Side-chain changes in a nanobody designed against Flavobacterium VirB7

Target, the putative type IV secretion system lipoprotein VirB7 from Flavobacterium: MKKIVLLTLFLLTLTGCSIDDDQPNYSYEVLPIDSYILPQSFTLGQTYEIKLKYKKPSDCHSFQGIYYDKNLNVRTIGIQTTVLESTNCKPLTTEPIEVSFNFYVTNTGSYIFKFYKGEDANGQNIFEEVEIPVTN

Starting nanobody: QVQLVESGGGLVQAGGSLRLSCAASGIDISRFVMAWYRQDPGKQRALVARIPNLDETQYDDSVKGRFTISRDNAKNTVHLQMNSLKPEDTAVYYCNAINFLEKSNYWGQGTQVTVSS

Here is the predicted structure of the unmutated complex.
């Protein structure tokens, strides 16, 4: 289920002292990763194109980039979108959309990829973790 | 406490340049999507430039080719290089830091940019 209420709170904090009611209102939503392609291992010093797919929930969602957090050997990944706040948004049941980024391997040992998979019933973030070893 | 402190604003003639800086404390900006917004009198804050963690920048169409956002994670600072300034760029400019998954959203107090014709 979408967490529109949480994104609305972000939008309220971003819009501050708005006086002009004619401007469209936007919220932010991180969408789950539907699927991804990773190799079984990385080679140190190589660059890999990491392909991701996500599903666009409505025609009011716009892709705004890959959410990417780097903490030691952990990489947390999601799909950042803006959502136009409108009563005219149509739900979509489209095929998953592909996006990608280039990943340059600089660490030895391994990387842990955490792919955002949505929220549970209590609003806590769910991740799918994949460990990829690095070879020389 | 988290602080974002903007600097580098001021008065400049049309065609000129300014470089805005945002110094962050209390957060590690490498974990944040950093952005510059601007606010015209009587309007909502509007995105000017955004730099996600992967360095793939995004710009409002009105500033593309003239403005450049950059970050220096080692110095915990974000910059906005503003070239070929126009009177319509006159606004208060705000630094923004957001970590969407941790639901953290921080704003600076703003710096005035005034472009005279």

The site lay mainly on the target's strands. From the binder's CDR3, Ile98, Phe100 and Leu101 covered a patch formed by target Tyr28, Val30, Tyr67 and Tyr116, while Leu54 in CDR2 met target Ile66, Tyr68 and Phe101. Salt bridges and hydrogen bonds supplemented these two patches. Binding was never measured, and all structures and outcomes were computed predictions. Numbering runs sequentially along each chain and follows no antibody scheme.

The F100N+K103W+N105S variant was predicted to bind far worse than the starting design and was dropped. These CDR3 changes removed the ring lying against target Tyr28 and Val30 and the charge paired with target Glu119. Either loss could have mattered, but the variant could not be placed reliably on the target.

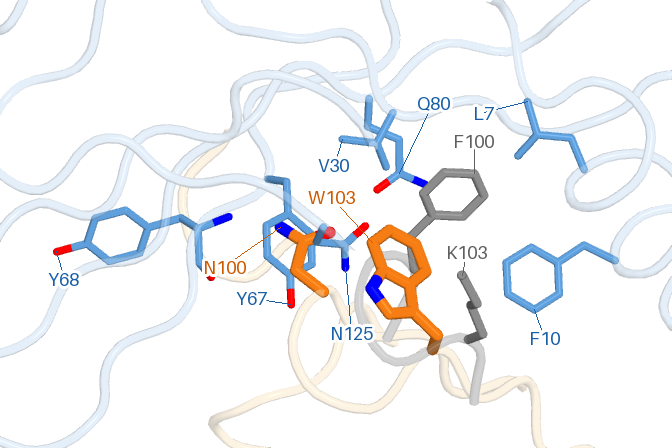
K103W and F100N laid onto the earlier design's pose near target Val30, Tyr67 and Asn125, with old side chains gray, new ones orange and target residues blue. Throughout, dashed lines are the polar contacts of just the one model drawn; the text goes by what most predictions agree on, which may be fewer bonds.

Binding was modeled for R50D+I98V, which neither helped nor hurt, so the starting design stayed. In a shifted pose, CDR2 position 50 lost its hydrogen bond to target Gln64, Val98 lost touch with target Tyr28, and binder Glu102 approached the like-charged target Asp69. The contacts did not explain why this was tolerated.

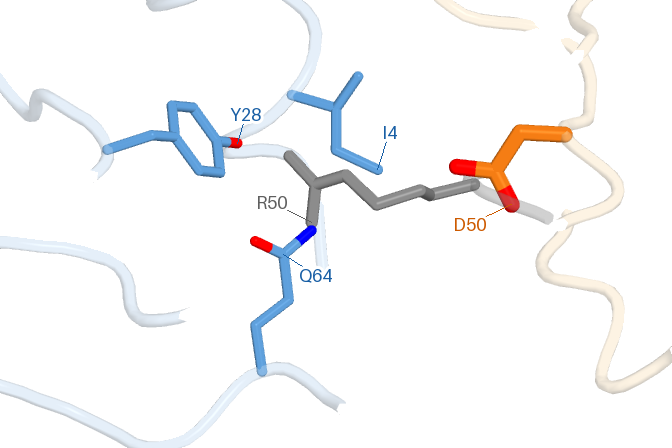
R50D with target Ile4, Tyr28 and Gln64.

The next model carried N99S+F100S in CDR3, which appeared to impair binding and was discarded. Binder Asn99 had only grazed target Tyr67, whereas Phe100 had rested on target Tyr28 and Val30. No dependable pose emerged, but losing the large nonpolar ring seemed the likelier cause.

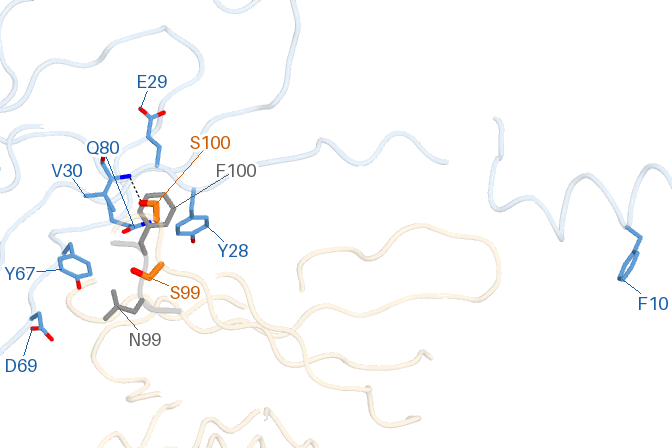
F100S and N99S with target Tyr28, Val30 and Tyr67.

The D28E+F100Y variant was predicted to bind far better and became the running best. The pose shifted, and the ring at binder position 100 kept target Tyr28 while exchanging Val30 for Gln80. Tyrosine adds a polar hydroxyl to an aromatic face, which may suit a place between a ring and an amide. CDR1 residue 28 made no lasting contact before or after, so F100Y was the more plausible contributor, though it was not tested alone.

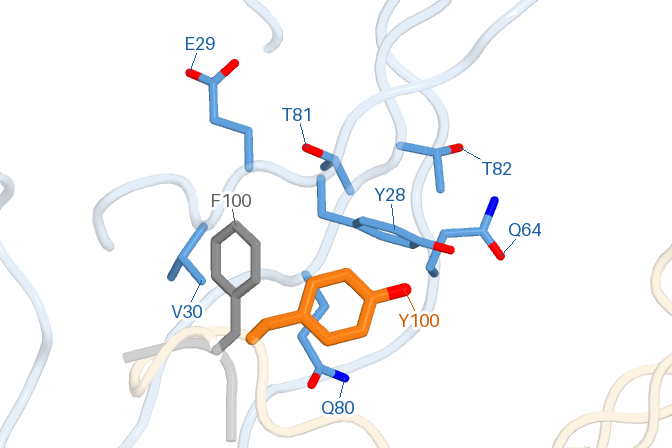
F100Y with target Tyr28, Val30 and Gln80.

Binding was computed for L54Y+L101F+N105T, which hurt it greatly and was not kept. Binder Leu54 had sat against target Ile66, Tyr68 and Phe101, and binder Leu101 against target Val30, Tyr67, Tyr116 and Phe127. Aromatic replacements may have been too bulky for these patches, although the pose was too uncertain to show this.

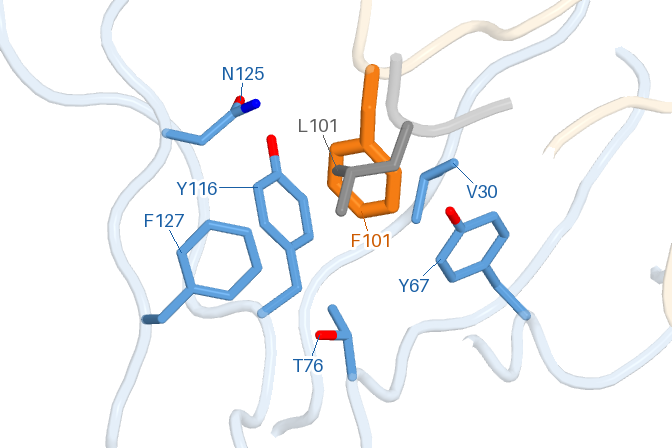
L101F with target Val30, Tyr67, Tyr116 and Phe127.

When N53L+I98T+N99D was modeled, it appeared to impair binding severely and was set aside. The binder moved, and Leu53 in CDR2 still touched target Tyr68 but could not form asparagine's hydrogen bond to its backbone. In CDR3, the smaller, more polar Thr98 lost target Tyr28, while Asp99 preserved the hydrogen bond that Asn99 made to target Tyr67 in the running best. The two lost interactions may have shared the cost.

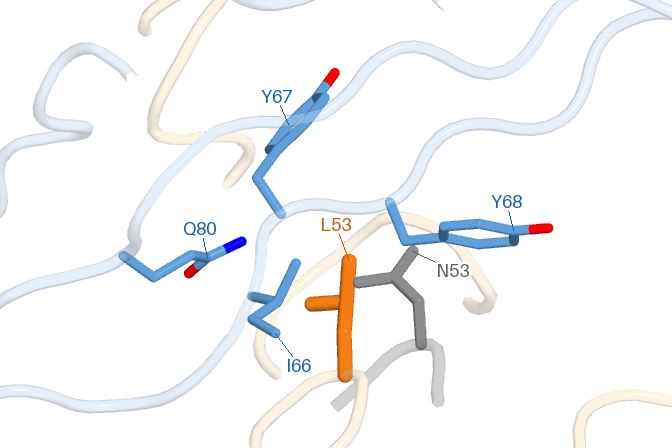
N53L with target Ile66, Tyr67 and Tyr68.

The L54I+Y100V variant was dropped, as it was predicted to bind worse. Although the pose shifted, binder Ile54 kept the leucine's partners, and Val100 retained target Tyr28 and Gln80 while adding Val30 and Tyr67. The contacts alone did not explain the decline; side chains branched close to the backbone may have fitted less closely.

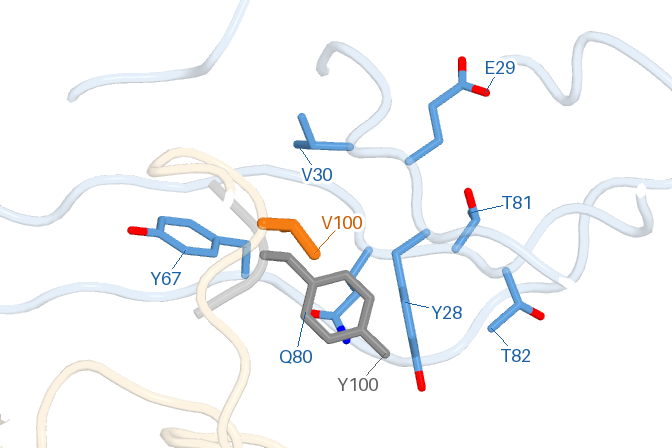
Y100V with target Tyr28, Val30, Tyr67 and Gln80.

Binding was modeled for R50L+L54S+L101E, which hurt it badly and was discarded. No reliable pose was found. The changes removed the arginine bonded to target Gln64 and a leucine from each hydrophobic patch. Serine offers little nonpolar surface, and glutamate would probably be costly to bury beside target Val30 and Phe127.

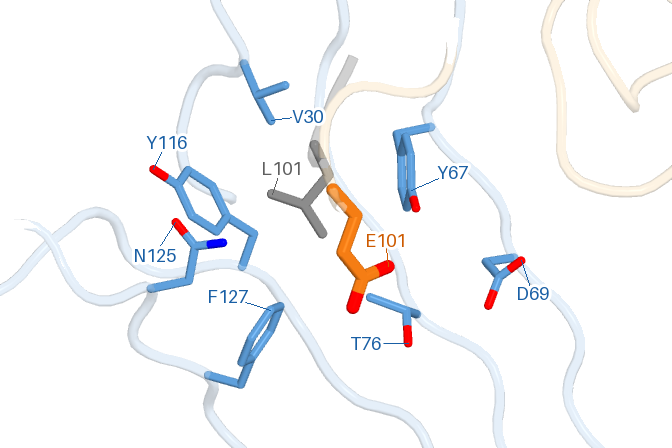
L101E laid onto the earlier design's pose, with target Val30, Tyr67, Tyr116 and Phe127.

The next model carried R31W+V33T+N53K, which appeared to weaken binding greatly and was not retained. In CDR1, tryptophan could not replace the salt bridge from Arg31 to target Asp69, while Val33 had only brushed target Gln80. Lysine also replaced the CDR2 asparagine bonded to the backbone of target Tyr68. Lost polar pairings were a plausible cause, though the binder's placement was uncertain.

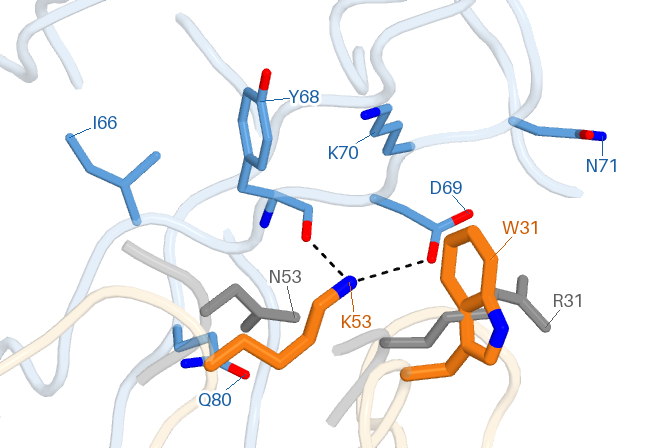
N53K and R31W with target Tyr68, Asp69 and Gln80.

The P52D+N53Q variant was predicted to bind better, and both CDR2 changes joined the running best. Binder Gln53 stayed against target Tyr68 but traded the backbone hydrogen bond for one to target Gln80, perhaps because its amide reached farther. Position 52 touched the target only lightly in either form, but replacing proline could have relaxed the loop, so the credit could not be assigned.

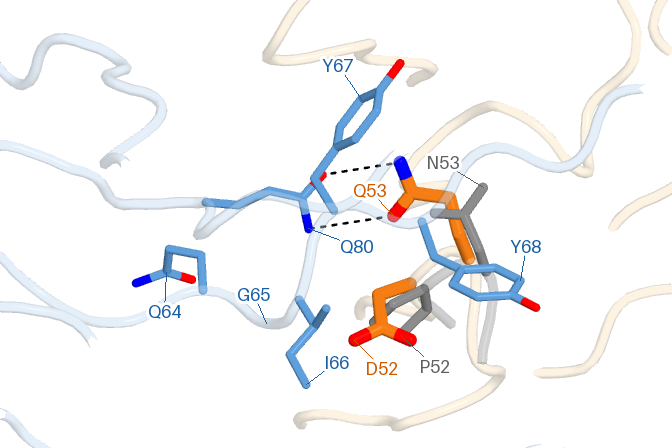
N53Q and P52D with target Gly65, Ile66, Tyr68 and Gln80.

Binding was computed for R31K+R50N+L54F, which hurt it, leaving the running best unchanged. Binder Lys31 preserved the salt bridge to target Asp69, whereas the shorter Asn50 lost the hydrogen bond to target Gln64. Binder Phe54 still met target Ile66, Tyr68 and Phe101. Since losing Arg50 had been tolerated earlier, a poorer fit of the rigid ring was one possible explanation.

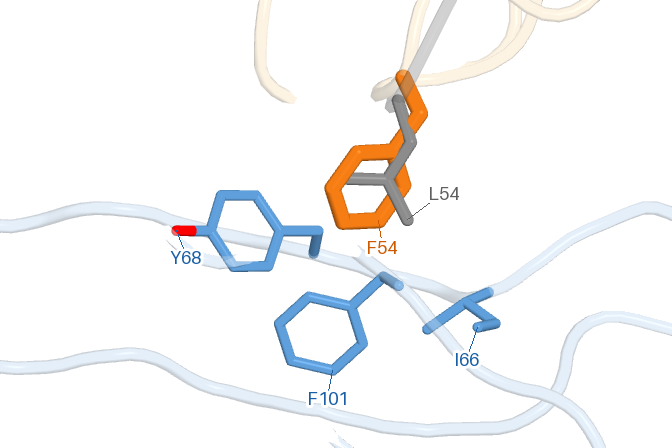
L54F with target Ile66, Tyr68 and Phe101.

When Y100H+L101I was modeled, it appeared to impair binding and was dropped. In CDR3, His100 kept target Tyr28 and Gln80 and hydrogen-bonded to the latter, but lost the tyrosine's contact with target Thr81. Binder Ile101 kept the leucine's partners and added a backbone hydrogen bond to target Asn125. The decline despite these new bonds suggested that size and shape mattered more here.

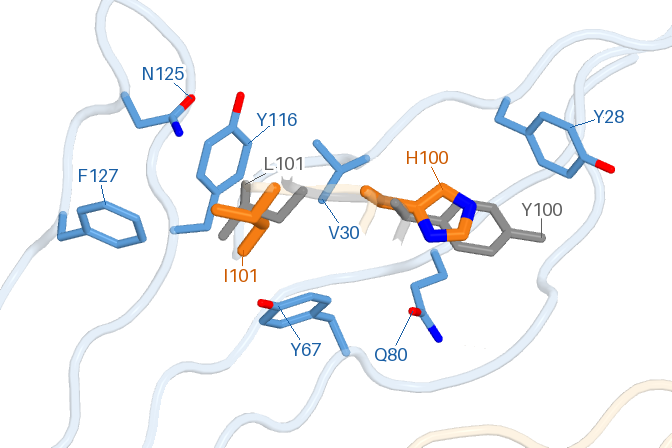
Y100H and L101I with target Tyr28, Tyr67, Gln80 and Asn125.

The I29V+E56V+I98L variant was predicted to bind better and became the running best. Binder positions 29 in CDR1 and 56 in CDR2 had no persistent target contact before or after, and Leu98 lay against target Tyr28 as isoleucine had. Elsewhere, framework Gln44 gained a backbone hydrogen bond to target Gln23. The benefit may have been indirect and could not be traced to one change.

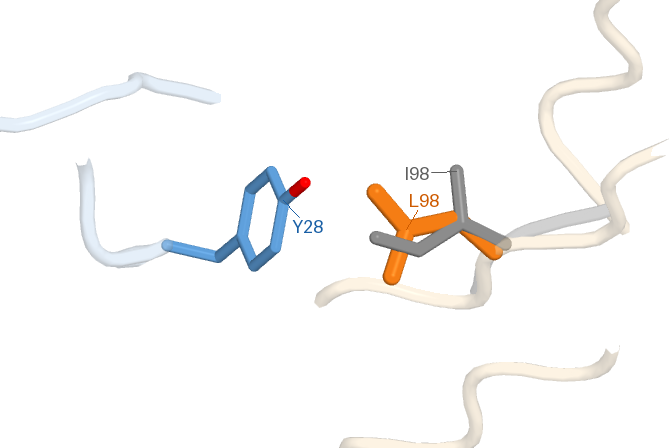
I98L with target Tyr28.

Binding was modeled for L98A+N105S, which hurt it and was not carried forward. In CDR3, Ala98 still touched target Tyr28, and position 105 remained at the fringe of that residue, but the bond from binder Gln44 to target Gln23 disappeared. Alanine's methyl group probably covered less of the tyrosine ring than leucine had.

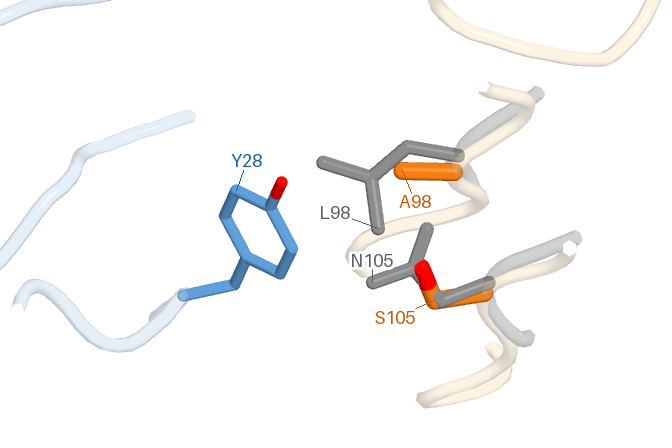
L98A and N105S with target Tyr28.

The next model carried R50L+L98I, which appeared to leave binding about the same, so the running best stood. Binder Leu50 lost arginine's hydrogen bond to the backbone of target Gln64, but Gln58 in CDR2 formed one there, possibly compensating. Binder Ile98 remained against target Tyr28, suggesting that either leucine or isoleucine could serve.

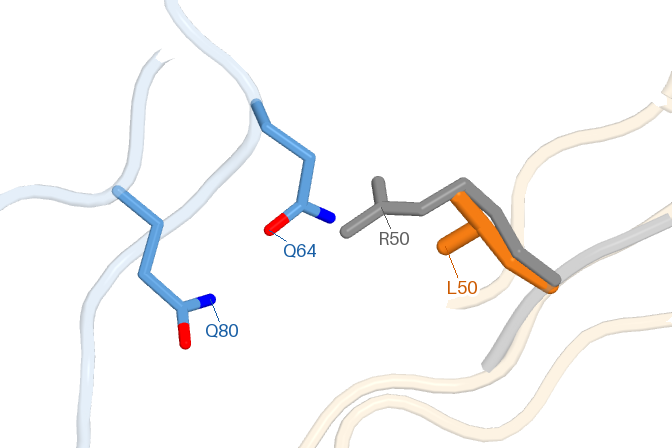
R50L with target Gln64 and Gln80.

The D52Y+L54N variant was predicted to bind far worse and was dropped. Binder Tyr52 settled against target Gln64 and Gly65 and hydrogen-bonded to the Gln64 backbone, but polar Asn54 kept only target Tyr68, losing Ile66 and Phe101. The pose shifted, and binder Gln44 and Asn99 lost their hydrogen bonds to target Gln23 and Tyr67, while binder Arg50 no longer lay against Gln64. The uncovered hydrophobic patch, displacement by the bulky tyrosine, or both could have been responsible.

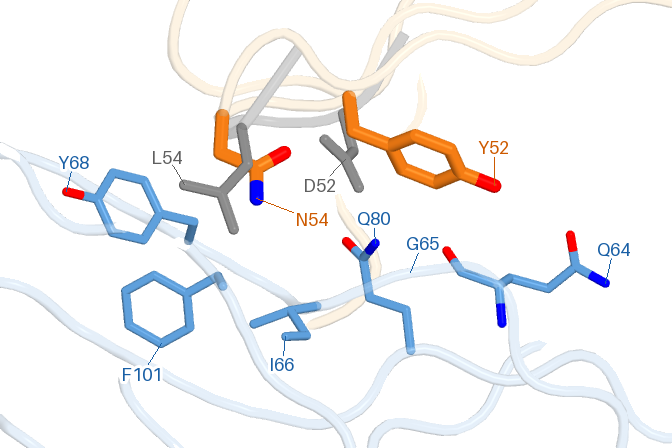
D52Y and L54N with target Gln64, Ile66, Tyr68 and Phe101.

The best design overall carried D28E+I29V+P52D+N53Q+E56V+I98L+F100Y. Its interface was modeled with confidence, and it was predicted to bind far better than the starting nanobody.

Final sequence: QVQLVESGGGLVQAGGSLRLSCAASGIEVSRFVMAWYRQDPGKQRALVARIDQLDVTQYDDSVKGRFTISRDNAKNTVHLQMNSLKPEDTAVYYCNALNYLEKSNYWGQGTQVTVSS

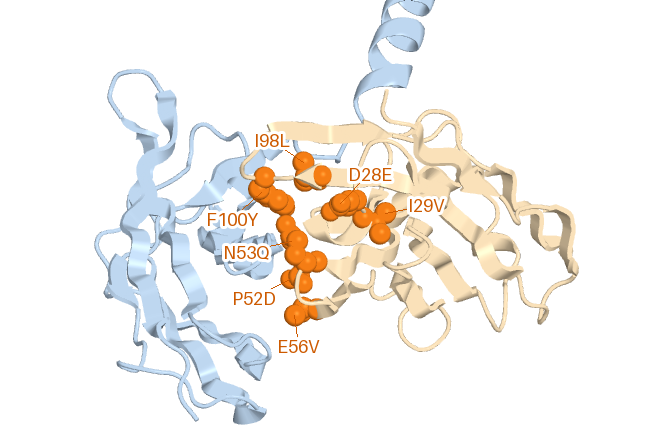
The whole final complex, with the target pale blue, the binder pale orange and side chains that differ from the start as orange spheres.

The predictions favored a binder that covered both hydrophobic patches with leucines: position 54 against target Ile66, Tyr68 and Phe101, and position 101 against target Val30, Tyr67, Tyr116 and Phe127. Beside target Tyr28, they favored tyrosine at binder position 100 and a sizeable aliphatic residue at 98. Polar support came from binder Arg31, Gln53, Asn99 and Lys103, paired respectively with target Asp69, Gln80, Tyr67 and Glu119, whereas binder Arg50 appeared replaceable.

Because changes were always made in groups, preferences at single positions remained inferences. With that limit, the predictions argued against polar, aromatic or differently branched replacements for binder Leu54 and Leu101, smaller residues at 100, alanine or threonine at 98, and tryptophan in place of the positive charges at 31 and 103.